Researcher: The starting design is an 83-residue minibinder against the ferredoxin-type protein NapG from Escherichia coli.

Target sequence: SGVRLRPPGAINENAFASACVRCGQCVQACPYDTLKLATLASGLSAGTPYFVARDIPCEMCEDIPCAKVCPSGALDREIESIDDARMGLAVLVDQENCLNFQGLRCDVCYRECPKIDEAITLELERNTRTGKHARFLPTVHSDACTGCGKCEKVCVLEQPAIKVLPLSLAKGELGHHYRFGWLEGNNGKS

Starting design: QSLKEYFYDRRKELIENAKKGEDLDLDGYIVTPYEDDDPNLYIFFINYKDDDDDEYGPRYMLFLRKKDKDDDDDYSMTLYENQ

Backbone model:
């Protein structure tokens, strides 16, 4: 399986399980079989909707049928645009194994992103000594990423180098950026 | 010693605390593990101990992925700083 993500429009995780009435209407409304209901093994989350990006990602439906059918507001019916969804944040969790960091040319996560050039860019990195042997590094921009999971689904590695993580664990305001392309911070030399 | 080297040197302690699901107080950092379903991937959200600002995400995200199932000492590491 994988990290479990809430459908678009979900309220904060700390309130979600209490607000959800476990009716299953969002799962029935999803035209792509993306959403599943958590089993009894999930404890307090049993019966609540989720998806796994690596399995079947969210297709970012313009009409947001899952949220529109929610009777309790656990999924916010007032969400106006699918682009405002914050299901999670895509993060390049394994730079070392990403083909582009190894000097190969891969663009599948970039090309498949519904918010291409906004939520994901390919950033040029040149060899600092010569300016040759450039790499094009996939970079996710948190202010535009909806967390749909298409990038994780299409990653060519058996264990994907890019994963969608739930925003509730990161704390803070939506739209904060997690830059990739490590900035060598020597703020602790002793 | 760079921050990346600092956390890499402490990878065994980080991973042991992740298996327990416990926050780790490490030289003024509070390191919070996130459980992923990939048994070879360890994810950490890192904040300064004295930082009470909840408006922003963590100061750092740290990822350790085991390179070889037969070698418990060798990990790939990815470290992000929230700017």
């Amino acid at each position: 399986s994988g990290v479990r993500l809430r459908p678009p429009g979900a309220i904060n995780e700390n309130a979600f399980a209490s607000a959800c009435v476990r009716c299953g209407q969002c799962v029935q409304a999803c035209p792509y079989d993306t959403l599943k209901l958590a089993t009894l093994a999930s404890g307090l989350s049993a019966g609540t909707p989720y998806f796994v990006a690596r399995d079947i990602p969210c297709e970012m439906c313009e009409d947001i049928p899952c949220a529109k059918v929610c009777p309790s507001g656990a999924l916010d019916r007032e969400i106006e645009s699918i682009d405002d969804a914050r299901m999670g944040l895509a993060v390049l969790v394994d730079q070392e194994n990403c083909l582009n960091f190894q000097g190969l040319r891969c663009d599948v996560c970039y090309r498949e992103c519904p918010k291409i050039d906004e939520a994901i860019t390919l950033e040029l990195e040149r060899n600092t000594r010569t300016g040759k042997h450039a790499r094009f590094l996939p970079t996710v921009h948190s202010d535009a990423c909806t967390g749909c999971g298409k990038c994780e689904k299409v990653c060519v590695l058996e264990q994907p180098a890019i994963k969608v993580l739930p925003l509730s664990l990161a704390k803070g305001e939506l739209g904060h950026h997690y830059r990739f392309g490590w900035l060598e911070g020597n703020n602790g030399k002793s | 010693q760079s921050l990346k080297e600092y956390f890499y040197d402490r990878r065994k302690e980080l991973i042991e605390n992740a298996k327990k699901g416990e926050d780790l107080d490490l030289d003024g950092y509070i390191v919070t593990p996130y459980e992923d379903d990939d048994p070879n991937l360890y994810i950490f959200f890192i904040n300064y101990k004295d930082d009470d600002d909840d408006e922003y995400g963590p100061r750092y995200m740290l990822f350790l992925r085991k390179k070889d199932k037969d070698d418990d000492d060798d990990y790939s590491m990815t470290l992000y700083e929230n700017q």

How does it sit on the target?

Modeller: Every structure and binding effect here is computed and would need testing by experiment. The binder's strands lay Met61, Phe63 and Tyr80 across a largely hydrophobic patch formed by target Val91, Leu92, Val93, Leu165, Tyr178 and Phe180. Binder Ser76 and Thr78 hydrogen-bond along target residues 93 to 95. Binder Asp36, Arg65 and Lys67 form salt bridges with target Lys163, Asp94 and Glu96, respectively.

Researcher: Binder Tyr56 only grazes target Ala170 and Lys171, as binder Glu81 does target Arg179. Is the effect of p.Tyr56Asn/p.Glu81Lys on affinity positive, negative, or null?

Modeller: Roughly null, as predicted. Binder Asn56 stays peripheral, while Lys81 makes a backbone hydrogen bond with target Trp182. The binder shifts and loses its salt bridge to target Lys163, so gains and losses may cancel.

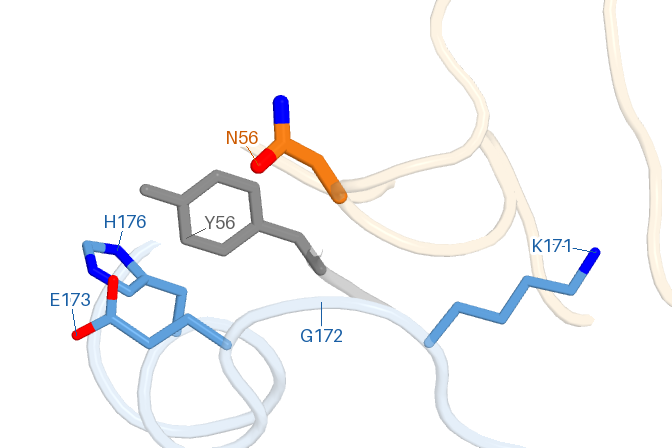
The p.Tyr56Asn site, with the old side chain gray, the new one orange, and target Lys171, Gly172, Glu173 and His176 blue. Dashes in these pictures mark polar contacts in a single prediction; some don't hold up in repeat predictions, and the text doesn't count them.

Researcher: Binder Glu55 brushes target Gly172 and Glu173, next to the loosely engaged binder Tyr56. Is p.Glu55Asp/p.Tyr56Asn likely to harm binding?

Modeller: No, it is predicted to be neutral. Binder Asp55 forms backbone hydrogen bonds with both residues, and Asn56 bonds to target His176. Lost contacts with target Leu165 and Gln95 may offset these gains.

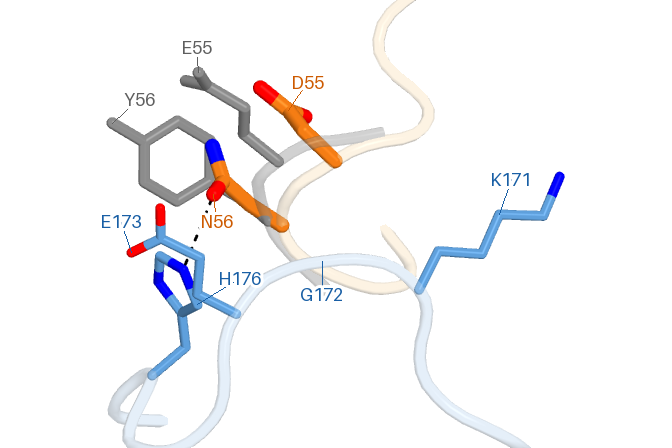
The replacements p.Glu55Asp/p.Tyr56Asn with target Gly172, Glu173 and His176.

Researcher: Like binder Tyr56, Asn82 makes only glancing contact, in its case with target residues 176 to 178. Good or bad for binding: p.Tyr56Asn/p.Asn82Arg?

Modeller: Neither, by the prediction. Binder Asn56 hydrogen-bonds to target His176, and Arg82 lies against target His176 and Tyr178. The salt bridge to target Lys163 disappears, perhaps cancelling the benefit.

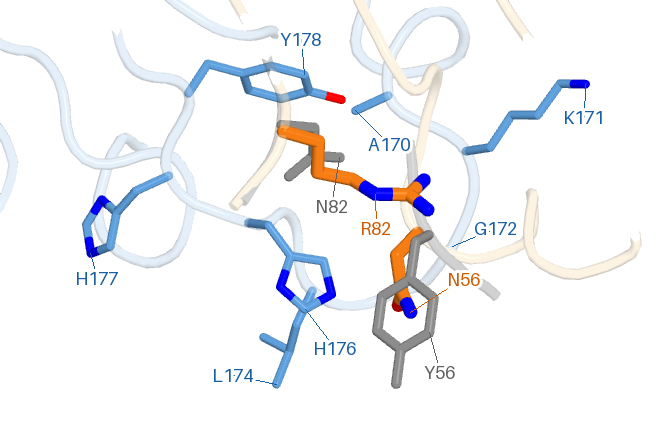
The replacements p.Tyr56Asn/p.Asn82Arg with target His176, His177 and Tyr178.

Researcher: At the binder's ends, Gln1 has no lasting contact and Gln83 skims target His177. Is the p.Gln1Tyr/p.Gln83Leu variant a stronger or weaker binder than the running best?

Modeller: Weaker, as modelled. Binder Tyr1 finds no partner, though Leu83 settles against target His177. The binder moves and gives up contacts with target Gly2 and Lys163, which may outweigh that small gain.

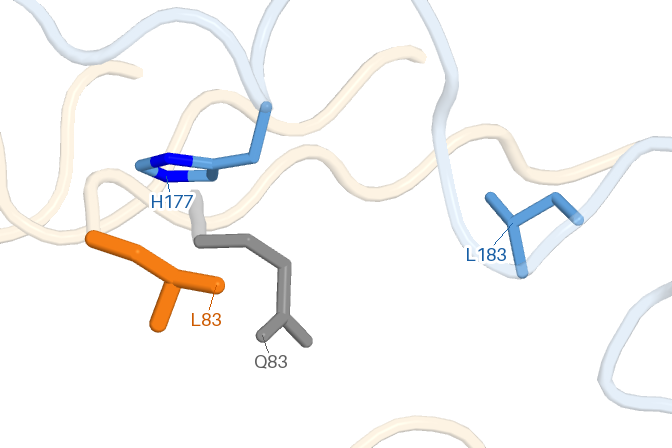
The replacement p.Gln83Leu with target His177 and Leu183.

Researcher: Binder Lys4, in a helix, just reaches target Glu184, while binder loop residue Asn40 has no steady partner. Is the effect of p.Lys4Tyr/p.Asn40Asp positive, negative, or null?

Modeller: About null for predicted affinity. Binder Tyr4 rests on target Leu183, and binder Asp40 stays free. The binder repositions, apparently trading contacts at target Gly2 and Leu165 for others at target Lys163.

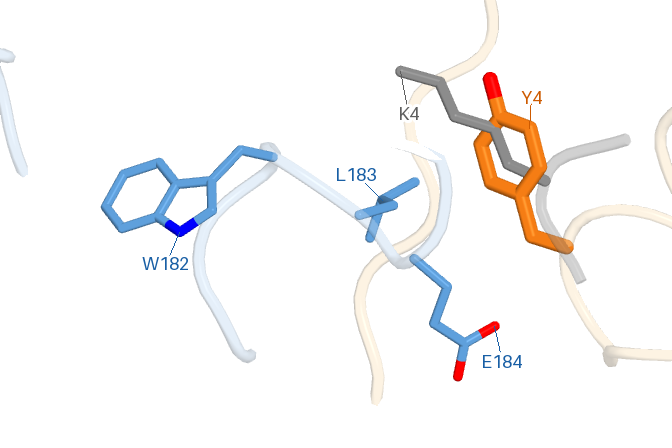
The replacement p.Lys4Tyr with target Trp182, Leu183 and Glu184.

Researcher: Binder strand residue Met61 sits against target Val91 and Tyr178, while binder Tyr56 is marginal. Is p.Tyr56His/p.Met61Phe likely to be harmful?

Modeller: Yes, probably, though the prediction leaves some doubt. Both new residues touch target Tyr178, and binder Phe61 exchanges target Val91 for Phe180. The binder shifts, losing hydrogen bonds to target Val93 and Pro160. A rigid ring may fit less easily than flexible methionine, but neither replacement is isolated.

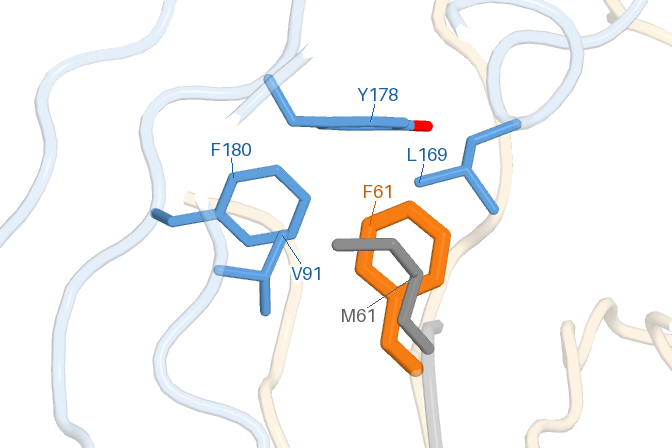
The replacement p.Met61Phe with target Val91, Tyr178 and Phe180.

Researcher: Neither binder Ser2, in a loop, nor Tyr60, in a strand, holds onto the target. Is p.Ser2Leu/p.Tyr60Leu stronger or weaker than the running best?

Modeller: Neither, with computed binding about on par, so the starting design remains the running best. Binder Leu2 stays unengaged and Leu60 only grazes target Tyr178. The pose changes, but neither leucine seems to bury enough surface to help.

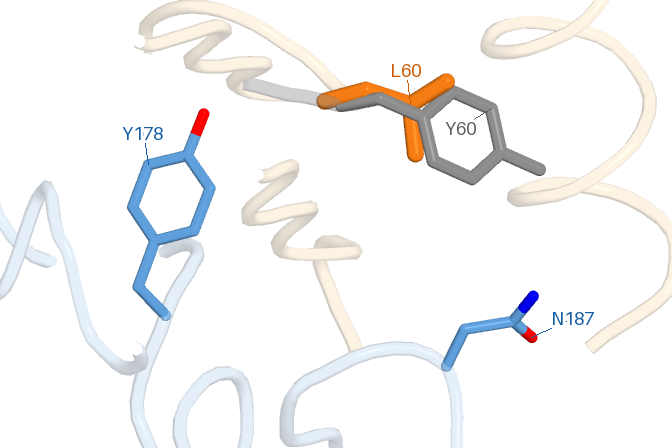
The replacement p.Tyr60Leu with target Tyr178 and Asn187.

Researcher: On the binder's last strand, Ser76 hydrogen-bonds to target Asp94 and leans on target Glu96, which binder Met77 scarcely reaches. Good or bad for binding: p.Ser76Asn/p.Met77Phe?

Modeller: Good, in the prediction, and both replacements carry forward. Binder Asn76 keeps serine's contacts, while Phe77 adds a backbone hydrogen bond to target Glu96. That bond does not involve the ring, so the pair may work by seating the strand better. Their contributions cannot be separated.

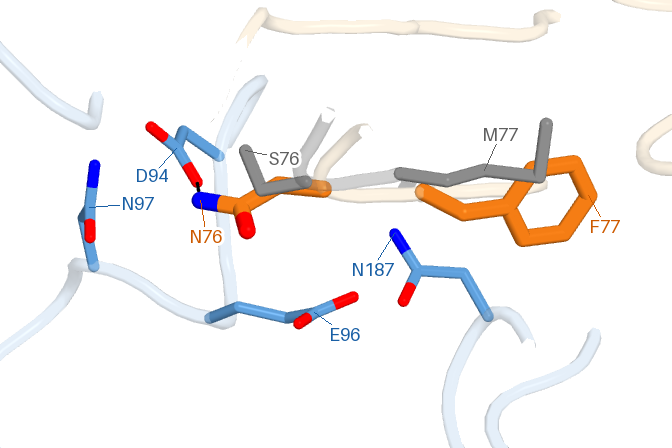
The replacements p.Ser76Asn/p.Met77Phe with target Asp94, Glu96 and Asn97.

Researcher: Binder helix residue Arg10 makes no stable contact, and strand residue Asn47 brushes target Lys171. Is the effect of p.Arg10Lys/p.Asn47Ser positive, negative, or null?

Modeller: Essentially null for modelled affinity. Neither new residue engages the target, and some packing on target Leu169 and His176 is lost elsewhere. Both positions appear peripheral.

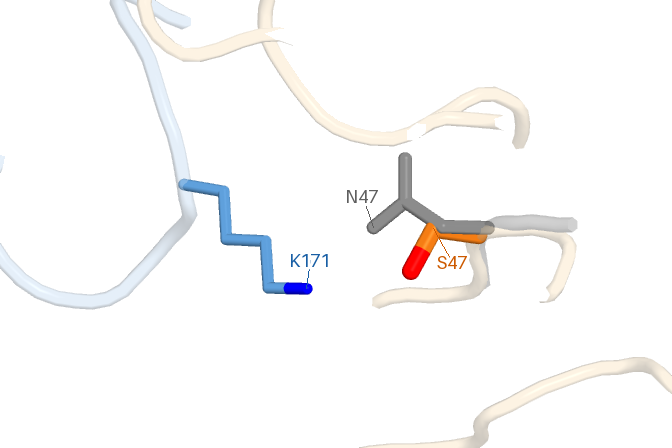
The replacement p.Asn47Ser with target Lys171.

Researcher: In the running best, binder Tyr56 now rests on target His176, while binder Asn40 remains free. Is p.Asn40Asp/p.Tyr56Asn likely to harm binding?

Modeller: No, it is predicted to be beneficial and becomes the running best. Binder Asp40 has no partner, Asn56 only skims target Glu173, His176 and Tyr178, and binder Asp37 gains a hydrogen bond to target Ser1. These contacts do not readily explain the gain. Both replacements appear in earlier neutral variants, so the pairing or background may matter.

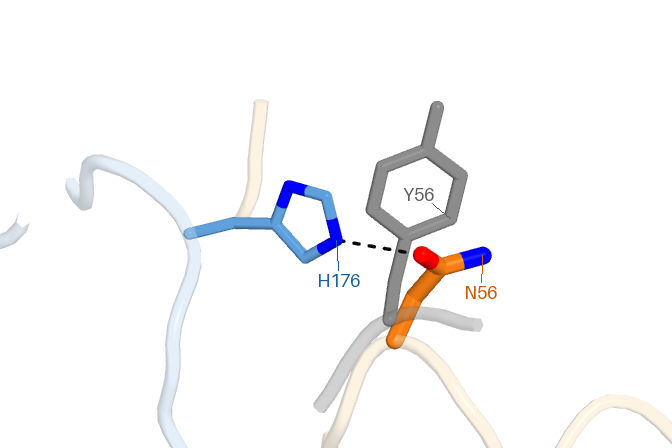
The replacement p.Tyr56Asn with target His176.

Researcher: Binder Asn76 hydrogen-bonds to target Asp94, and binder Thr78 to the backbone of target Val93 and Gln95. Good or bad for binding: p.Asn76Ser/p.Thr78Ile?

Modeller: Bad, as computed. Binder Ser76 merely touches target Gln95, and Ile78 lies along target residues 92 to 95. Those hydrogen bonds vanish as the pose shifts, along with binder Phe77's bond to target Glu96. Isoleucine lacks threonine's hydroxyl, which plausibly matters, although undoing the change at position 76 may contribute.

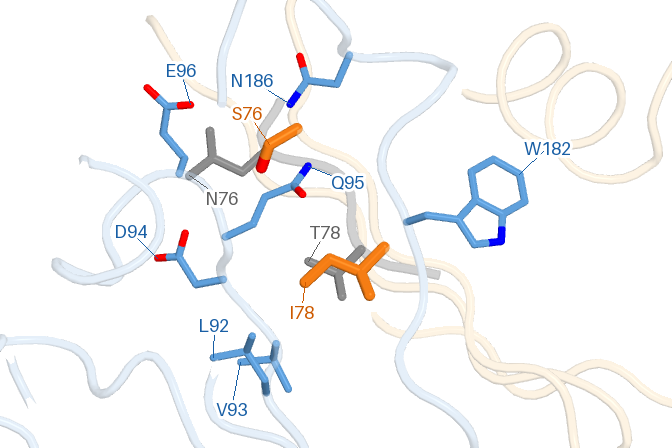
The replacements p.Asn76Ser/p.Thr78Ile with target Val93, Asp94, Gln95 and Glu96.

Researcher: In the binder's loops, Tyr34 meets target Pro166, while Pro58 touches target Leu169 and Leu174 and bonds through its backbone to target Tyr178. Is p.Tyr34Ser/p.Pro58Tyr stronger or weaker than the running best?

Modeller: Weaker, by prediction. Binder Ser34 touches target Leu169 instead, and Tyr58 moves to target Ala170 and Lys171, keeping its backbone bond. Bonds to target Ser1, Gly2 and Lys163 are lost. Removing the aromatic ring at 34 or proline's rigidity at 58 could unsettle these loops.

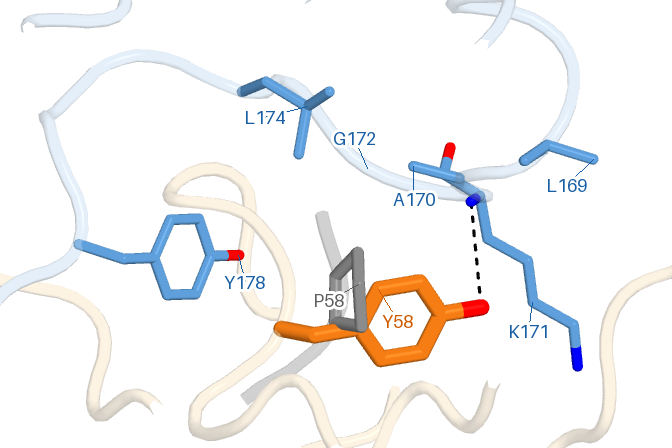
The replacement p.Pro58Tyr with target Leu169, Ala170, Lys171 and Tyr178.

Researcher: Binder Met61 still contacts target Val91 and Tyr178, and binder Asn76 engages target Asp94 and Glu96. Is the effect of p.Met61Phe/p.Asn76Thr positive, negative, or null?

Modeller: Strongly negative for predicted affinity. The binder shifts, Phe61 leaves target Tyr178 to sit on target Leu89 and Val91, and binder Thr76 lacks the hydrogen bond to target Asp94. Disturbing hydrophobic and polar anchors together may explain the large drop, though the blame cannot be divided.

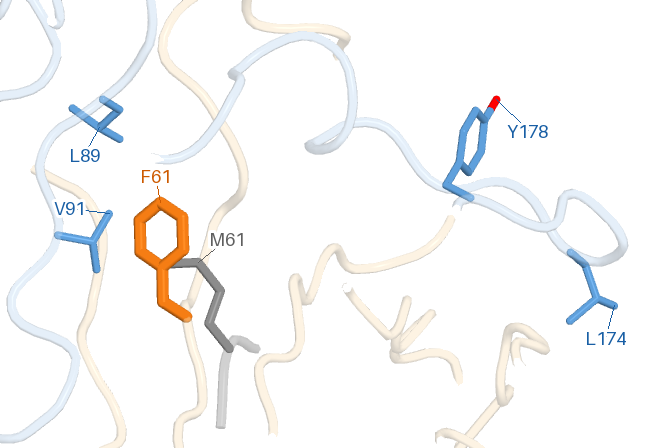
The replacement p.Met61Phe with target Leu89, Val91 and Tyr178.

Researcher: Binder Glu81 now pairs backbone to backbone with target Arg179, and binder Asn82 rests on target Tyr178. Is p.Glu81Asp/p.Asn82Ile likely to be harmful?

Modeller: Yes, it is expected to weaken binding. Binder Ile82 keeps the packing and adds a backbone bond to target His177. Binder Asp81 gains a salt bridge to target Arg179 but loses the backbone pairing and approaches target Glu184. Repulsion between the acids, plus contacts lost elsewhere, may outweigh the new bridge.

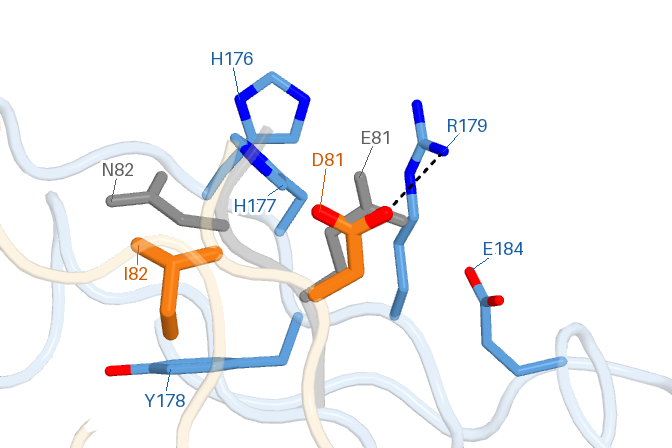
The replacements p.Glu81Asp/p.Asn82Ile with target His177, Tyr178, Arg179 and Glu184.

Researcher: Binder loop residue Lys67 forms a salt bridge with target Glu96, and binder Glu81 has its backbone bond to target Arg179. Good or bad for binding: p.Lys67Asp/p.Glu81Lys?

Modeller: Bad, as modelled. Binder Asp67 loses contact, and Lys81 pairs with the backbone of target Leu183 in a shifted pose. The broken salt bridge is a plausible cause, since binder Lys81 also occurs in an earlier neutral variant, but here that replacement gives up an existing bond too.

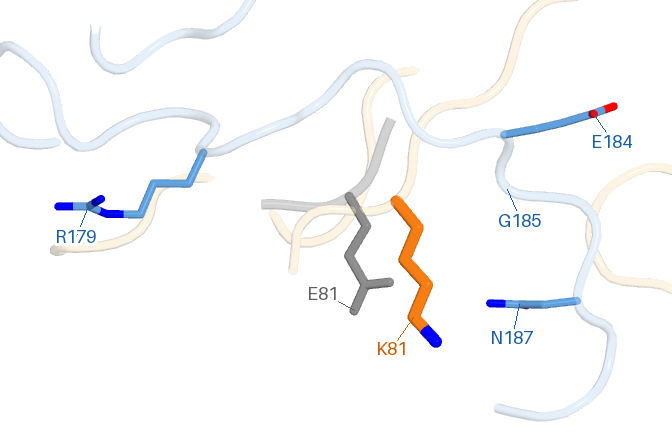
The replacement p.Glu81Lys with target Arg179, Glu184 and Gly185.

Researcher: Binder Tyr34 lies against target Pro166, while binder loop residue Pro39 has no steady partner. Is p.Tyr34Phe/p.Pro39Asp stronger or weaker than the running best?

Modeller: Slightly stronger in the prediction, and both replacements are kept. Binder Phe34 spans target Val3, Pro166 and Leu169, while binder Asp39 adds a salt bridge to target Lys163. Either the less polar ring on a hydrophobic patch or the extra complementary charge could account for it.

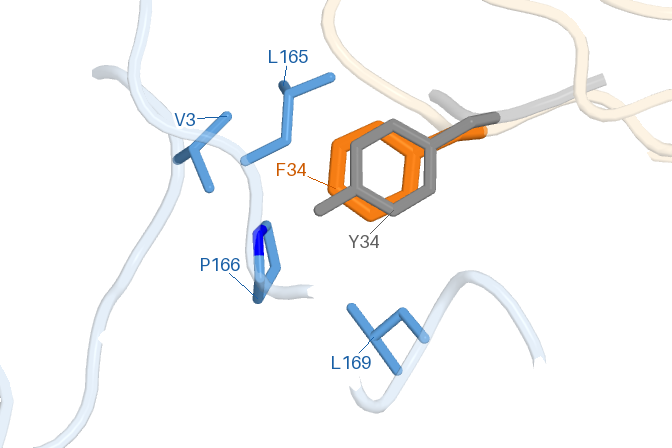
The replacement p.Tyr34Phe with target Val3, Pro166 and Leu169.

Researcher: Which design is best overall?

Modeller: The one carrying p.Tyr34Phe/p.Pro39Asp/p.Asn40Asp/p.Tyr56Asn/p.Ser76Asn/p.Met77Phe. It is predicted to bind far better than the start, with moderate confidence in its modelled interface.

Final design: QSLKEYFYDRRKELIENAKKGEDLDLDGYIVTPFEDDDDDLYIFFINYKDDDDDENGPRYMLFLRKKDKDDDDDYNFTLYENQ

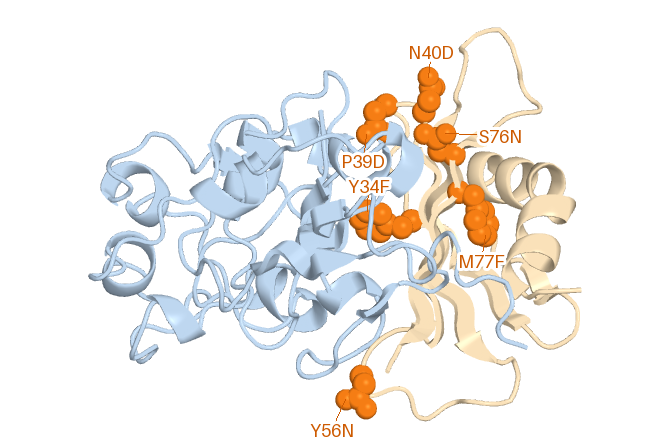
The whole final complex, with the target pale blue, the binder pale orange, and side chains that differ from the start as orange spheres.

Researcher: What does this target want from a binder?

Modeller: The predictions favor a hydrophobic centre with well-placed polar anchors. Binder Met61, Phe63 and Tyr80 cover the patch around target Val91, though no variant replaces the latter two, and binder Phe34 covers the patch around target Pro166. Binder Asn76 and Thr78 supply hydrogen-bonding side chains along target residues 93 to 97, supported by the backbone of binder Phe77. The favored charges are complementary: acids at binder 36 and 39 for target Lys163, and bases at binder 65 and 67 for target Asp94 and Glu96.

Because replacements come in pairs, the cautions are tentative. The predictions disfavor variants with phenylalanine at binder 61, lost hydrogen bonds at 76 or 78, aspartate at 67 or 81, or serine at 34 together with tyrosine at 58. Extra contacts at the fringe tend to bring little when established ones are lost, and every predicted improvement leaves the binder's pose in place.